# Nanobody substitutions against a putative gamma-glutamylcyclotransferase

The target is a putative gamma-glutamylcyclotransferase from Chlorellaceae.

Target sequence: MVVLPSRSGIDLGSERLRHRFTIGWALMTDIFVYGTLQYPEVLRALIGRVPDLTPATLTGYRRYCVSQQVFPAIIPGEADDSVKGYTLYGLNAHEVKVMDEFESEEYVKTAGAVLNAETGRPESVLYYVWHPSLESQLERRSWSPEAFREQHLQAYTKMCIEFAAELRSRAQW

Starting nanobody, numbered sequentially rather than by an antibody scheme: QVQLQESGGGLVQPGGSLRLSCAASGTILLSSYMGWYRQAPGKERELVASIIKKNVTKYAESVEGRFTISRDNVKNTLYLQMNSLKPEDTAMYYCRDEFFDSWGQGTQVTVSS

Predicted structure:
Amino acid sequence: MVVLPSRSGIDLGSERLRHRFTIGWALMTDIFVYGTLQYPEVLRALIGRVPDLTPATLTGYRRYCVSQQVFPAIIPGEADDSVKGYTLYGLNAHEVKVMDEFESEEYVKTAGAVLNAETGRPESVLYYVWHPSLESQLERRSWSPEAFREQHLQAYTKMCIEFAAELRSRAQW
Amino acid sequence: QVQLQESGGGLVQPGGSLRLSCAASGTILLSSYMGWYRQAPGKERELVASIIKKNVTKYAESVEGRFTISRDNVKNTLYLQMNSLKPEDTAMYYCRDEFFDSWGQGTQVTVSS
């Protein structure tokens, strides 16, 4: 039995939808976030608003602490591994550019599907996966969203405010 | 608590160069948000340069074009390359972890004519 992928309207057909999703930078973009970008304070600091968002789960990945940092990364894991986070809906090209600049070259923007926690249905999204060449920088311990929120969110938001202010001061932003 | 240690200060003639280094001791590591500050005699401590990750830098206007902040994540070290030094750059220079609000003890830079 063939189960259609969570990106409805693709399947098999997955190159066509994935090509459109990947090529469609002129379209609004949905992004799954699982780390520091899931917090409204951080989103406001970086892109000036909080997009519509819904709880979601990405299967097949594990989330780890990044050595020397307070933010996490994901890498591929076992099929029954999963990462909880949020899907951000309707990001425009400028907002995606800011998020891409913030994640920099350490993450690879990846297409896939997440399970929408409110509807139970799969949704096609982009997300940031730690670059495979940098796996040695991961600590093999789970990253705690709760600990980050309690211990680091305020200082991290201040850093994001400074980051965004510097980007806006450049001629092409 | 993070212990930061600056090095590389000293006496230099106007027009000269110095490279300051900042390293963390123990198991505490430099965060993604670091800065260099300086304090001249009789003045308040001021930001000289800051760096977020490796790609977003900010400089005081008085040093832009002459100073470069950078970091080496393998060595866990922050740098400040100071070129074309002027007498007004004379100050105690401090490394700061902006994220954890930790300061080094400082290294003296003296530019004498």

All structures and binding effects here are computed predictions, not experimental measurements.

## The binder's loops against the target's helices

Is L30→I/Y33→L/F99→W worth synthesizing for tighter binding? No, it is predicted to bind worse than the start. Originally, binder Y33 rests on target M159 and E162, binder F99 lies against target V70, A155 and Y156, and binder L30 grazes target Q69. The variant cannot be placed reliably. Shrinking one packing side chain while enlarging another may spoil the fit, but no substitution is isolated.

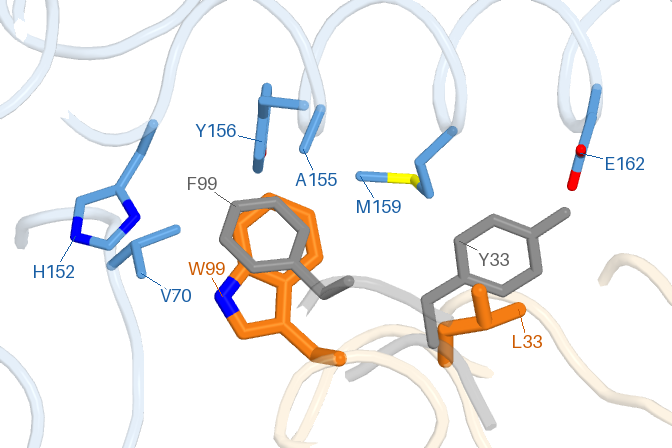
F99→W and Y33→L, with old side chains gray, new ones orange, and target V70, Y156, M159 and E162 blue. Throughout, dashed lines are the polar contacts of just the one model drawn; a bond that most other predictions lack is treated as absent in the text.

What would you expect from I52→P/K53→S/V56→N? Expect weaker binding. At the start, binder I52 and V56 share target F163, while binder K53 hydrogen-bonds to the backbone of target F102. No dependable binding arrangement emerges afterward. Proline may distort CDR2, serine may fall short of the backbone, and polar asparagine may suit the aromatic surface poorly.

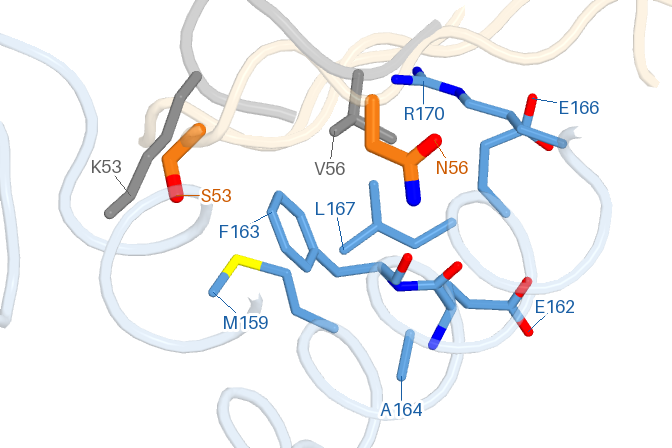
V56→N and K53→S, overlaid on the earlier pose, with target M159, F163 and E166.

Is binding enhanced by F99→I? Yes, the predicted gain is large, and this becomes the running best. Binder I99 keeps the contacts with target V70 and Y156 but gives up A155. Elsewhere, binder K58 gains a salt bridge to target E162, and binder N55 loses its hydrogen bond to the backbone of target E101. The compact, branched side chain may let the whole nanobody settle more comfortably.

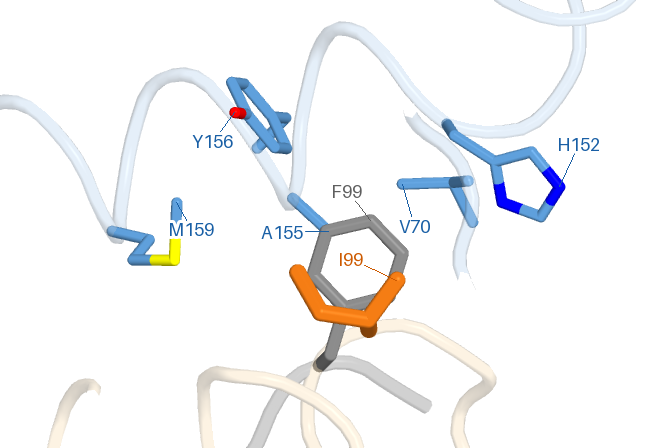
F99→I beside target V70, A155 and Y156.

Would I52→A be preferred over the running best? No, the running best is predicted to bind far better. Binder I52 nestles against target M159, E162 and F163, and with alanine the complex no longer models convincingly. This lone substitution shows that the position matters, probably because a methyl group cannot cover that largely nonpolar patch.

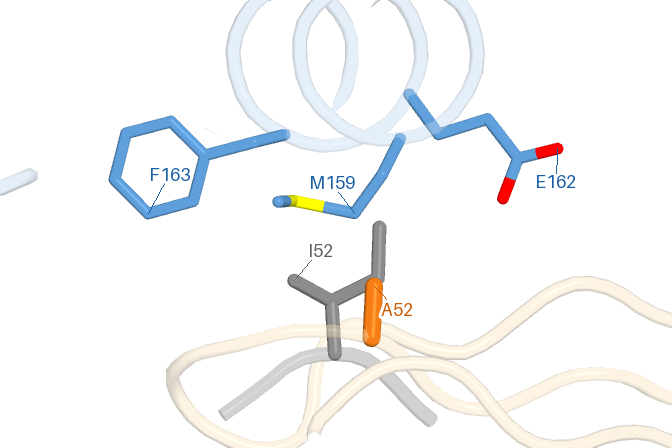
I52→A beside target M159, E162 and F163.

Would I28→V/K54→S/I99→F make a stronger or weaker binder? Weaker, by prediction. Binder V28 still meets target Q68, but binder K54's salt bridge to target E105 gives way to a serine that only brushes target S104. Binder F99 regains target A155. The lost charge pair may contribute, as may the return of phenylalanine, already disfavored when compared alone.

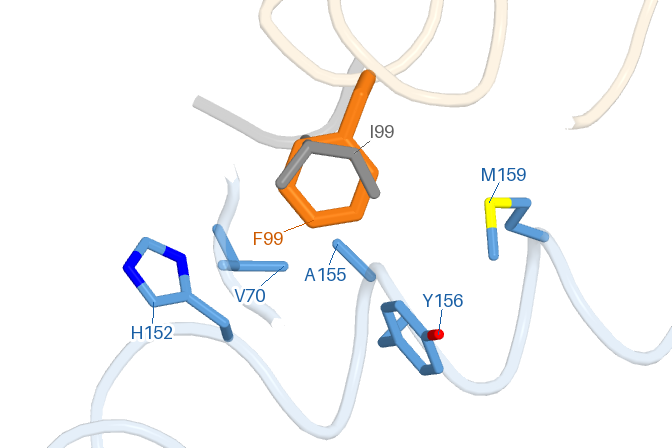
I99→F beside target V70, A155 and Y156.

Is I52→L/K53→Y/I99→W worth making for higher affinity? No, predicted binding is far worse. Binder I52 and K53 had shared target F163, with the lysine also bonding to target F102's backbone, and binder I99 had rested on target V70 and Y156. The variant has no trustworthy placement. Tryptophan at binder position 99 again accompanies such a result, which suggests crowding, though either CDR2 substitution could be responsible.

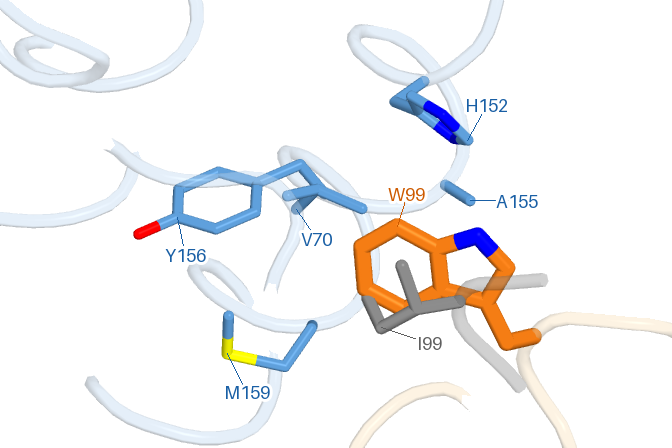
I99→W beside target V70, H152 and Y156.

## Around target Q69 and E106

What would you expect if S31→Y/K53→R were applied? Expect weaker binding. Binder S31 hardly reaches target Q69, whereas tyrosine lies against target Q69, F71 and E106 and hydrogen-bonds to Q137. Binder R53 keeps lysine's contacts and adds a salt bridge to target E106. Binder K58, however, loses its bridge to target E162. With so many apparent gains, the contacts do not readily explain the decline.

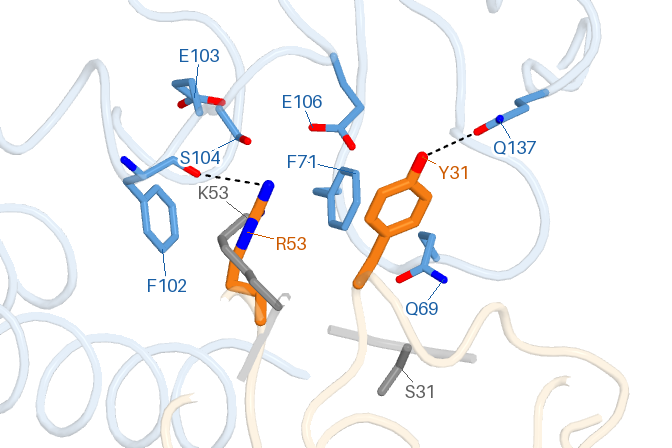
K53→R and S31→Y among target Q69, F71, F102, E106 and Q137.

Does I28→S/L30→Y/S31→N enhance binding? Yes, modelled binding improves, and all three substitutions carry forward. Binder S28 gives up close packing on target Q68. Binder Y30 keeps the backbone hydrogen bond to target Q69, and both it and binder N31 hydrogen-bond to target E106, with the asparagine also touching target F71. Supplying donors to the carboxylate plausibly helps, as may binder I99's added contacts with target A155 and M159.

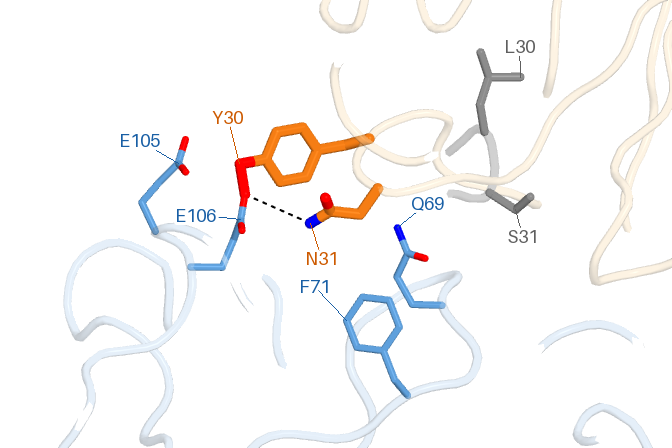
L30→Y and S31→N near target Q69, F71 and E106, with the old binder overlaid on the new pose.

Would N31→M/T57→D/F100→I be preferred for engaging the target? No, its computed binding is far weaker. Binder M31 loses asparagine's hold on target F71 and E106. Binder F100 had leaned on target V70 and H152, but isoleucine finds no lasting partner. Binder D57, like threonine, only skims target E166, though it may add charge repulsion. Any of these could contribute.

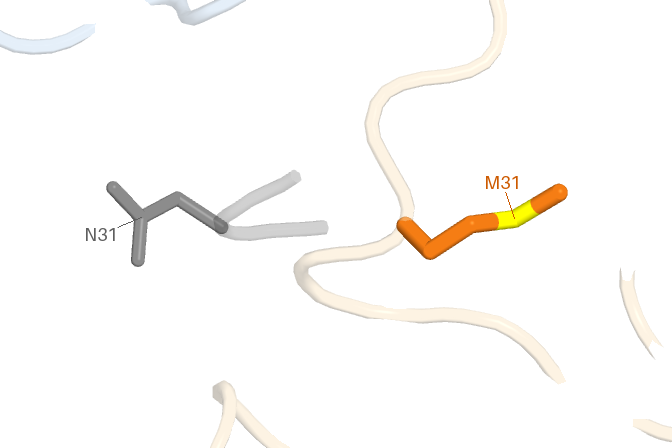
N31→M, with the old binder overlaid on the new pose and no target residue near enough to draw.

If Y30→R/V56→L/F100→R were made, would you call the result stronger or weaker? Stronger in the prediction, making it the running best. Binder L56 retains target F163 and E166 and extends to L167 and R170, suggesting that the longer side chain covers the helix better. Binder R100 trades aromatic packing for a hydrogen bond to target Q68's backbone. Binder R30 stays against target E106 without tyrosine's hydrogen bond. The credit cannot be divided among them.

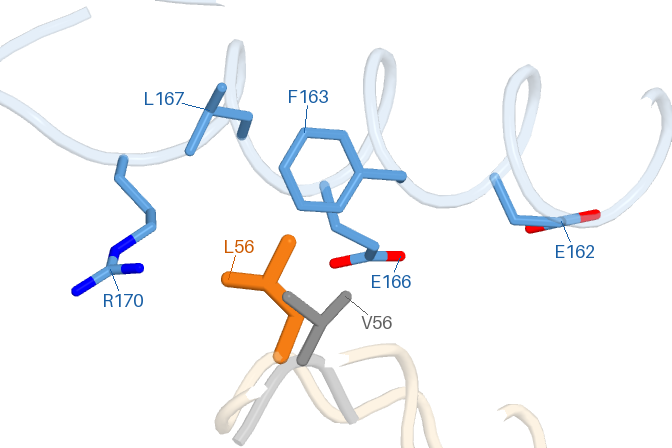
V56→L beside target F163, E166, L167 and R170.

Is L29→V/R30→Y worth synthesizing to tighten binding? Probably not, since predicted binding is about the same, and the running best stays. Neither side chain at binder position 29 holds a steady contact. Binder Y30 recovers its hydrogen bond to target E106 while binder N31 loses its own, so the changes may cancel.

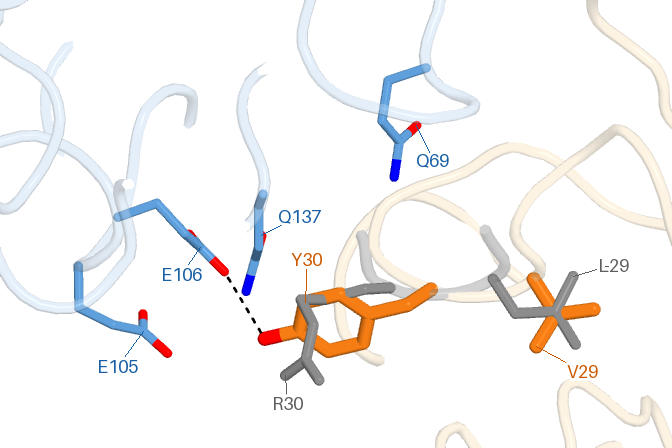
R30→Y and L29→V with target Q69, E105 and E106.

What should you expect of N31→I/E98→M? Expect stronger binding, and both substitutions are kept. Binder I31 replaces a hydrogen bond to target E106 with packing against target F71 and E106, and its backbone bonds to target Q69. Binder K54 picks up a salt bridge to target E106. Binder position 98 remains at the fringe of target A155, so CDR1 seems the likelier source, though removing a negative charge could also help.

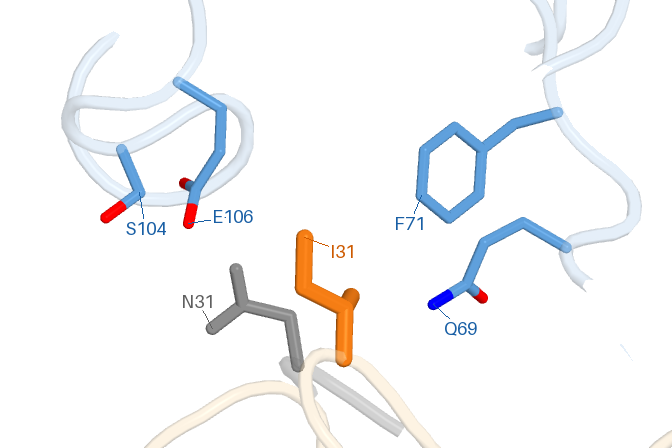
N31→I beside target Q69, F71 and E106.

## Across the target's loops and helices

Is binding enhanced by S28→R/I99→L? No, it is predicted to be greatly diminished. Binder S28 makes a backbone-to-backbone hydrogen bond with target Q68, whereas arginine engages target Q137 instead. Binder L99 keeps target Y156 and M159 and adds A155, but loses V70 and H152. Binder I31's backbone bond to target Q69 also disappears. Both substitutions may loosen the grip on the target's Q68–V70 loop.

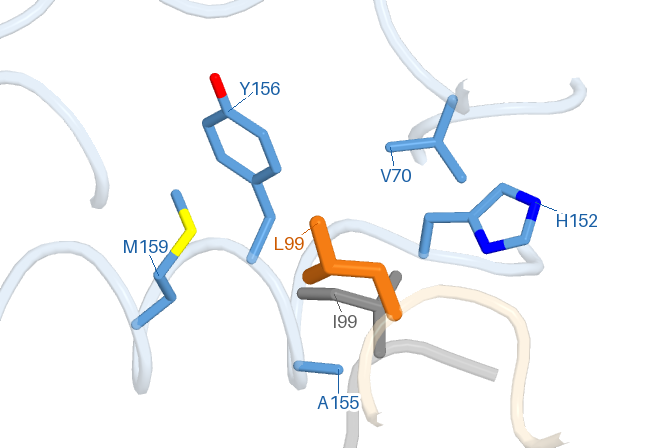
I99→L among target V70, H152, A155, Y156 and M159.

Would I31→Y be preferred over the running best? No, isoleucine is predicted to bind better. Binder Y31 still covers target F71 and E106 and adds hydrogen bonds to target E106 and Q137, but the backbone bond to target Q69 goes. The larger ring may shift CDR1, and its new hydrogen bonds may not repay the cost of displacing water.

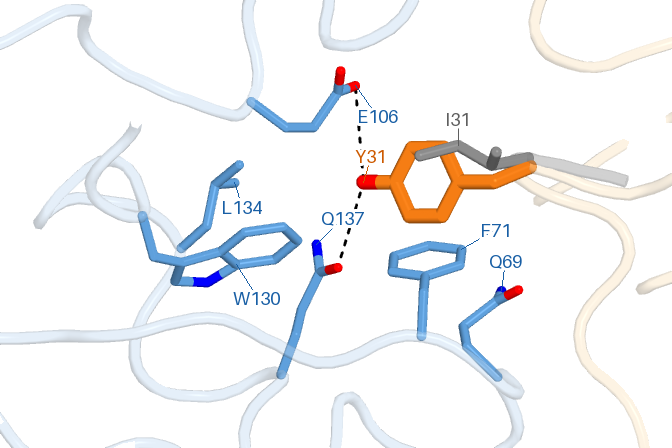
I31→Y among target Q69, F71, E106 and Q137.

Would T27→Y/K53→D/R100→M give a stronger or weaker binder? Much weaker, as modelled, with no reliable bound structure. Beforehand, binder T27 scarcely meets target Q68, while binder K53 and R100 hydrogen-bond to the backbones of target F102 and Q68, respectively. Aspartate and methionine side chains cannot donate those bonds, and aspartate may be repelled by this acidic surface. Their separate costs are unknown.

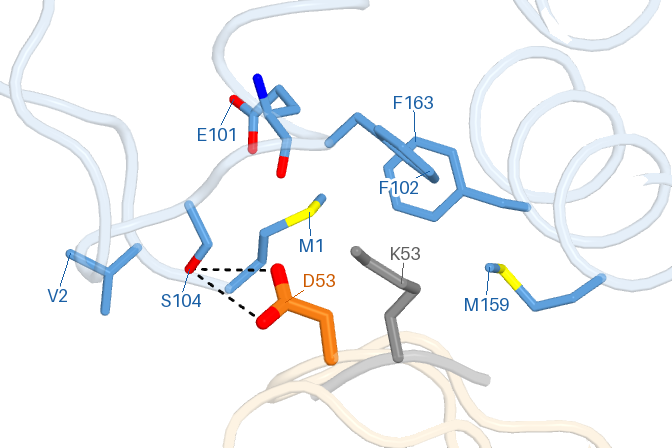
K53→D near target E101, F102, M159 and F163.

Is Y33→F/L56→F worth making for tighter binding? Probably not, as computed binding looks unchanged, and neither substitution is kept. Binder F33 preserves the packing on target K158, M159 and E162, suggesting that the hydroxyl is dispensable. Binder F56 keeps leucine's contacts and adds target L167, without evident benefit.

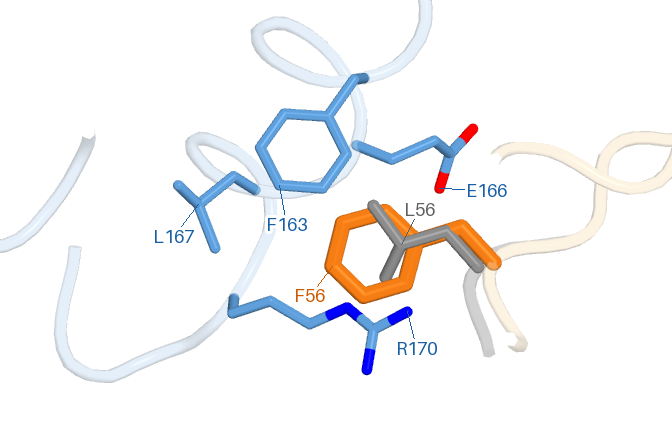
L56→F beside target F163, E166, L167 and R170.

## The whole interface

The overall best carries I28→S/L30→R/S31→I/V56→L/E98→M/F99→I/F100→R. It is predicted to bind far better than the start, with a confidently modelled interface.

Its sequence: QVQLQESGGGLVQPGGSLRLSCAASGTSLRISYMGWYRQAPGKERELVASIIKKNLTKYAESVEGRFTISRDNVKNTLYLQMNSLKPEDTAMYYCRDMIRDSWGQGTQVTVSS

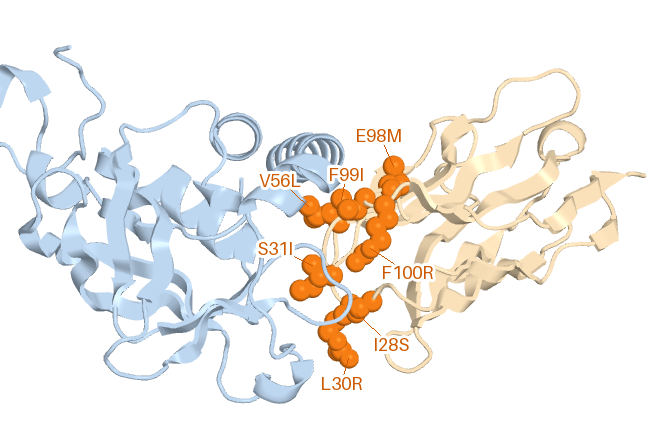
The whole complex, with the target pale blue, the binder pale orange and side chains that differ from the start as orange spheres.

The predictions favor isoleucine at three binder positions, each supported by a single-substitution step. At 99 it beats phenylalanine and packs against target V70, H152, Y156 and M159. At 52 it beats alanine beside target E162 and F163, and at 31 it beats tyrosine beside target F71 and E106. Binder positions 33 and 56 appear more tolerant, accepting tyrosine or phenylalanine at the first and leucine or phenylalanine at the second.

Around that packing, the favored design offers positive charges and hydrogen bonds, although the evidence comes largely from combined substitutions. Binder K54 pairs with target E105 and E106, and binder K58 with target E162. Binder K53 and R100 reach the target backbone at F102 and Q68, while the backbones of binder S28 and I31 hold target Q68 and Q69.

The predictions argue against aromatic bulk at binder positions 31 and 99, shrinking position 52 and, less certainly, replacing lysines 53 and 54. They favor a close fit that preserves these interactions over simply adding contacts.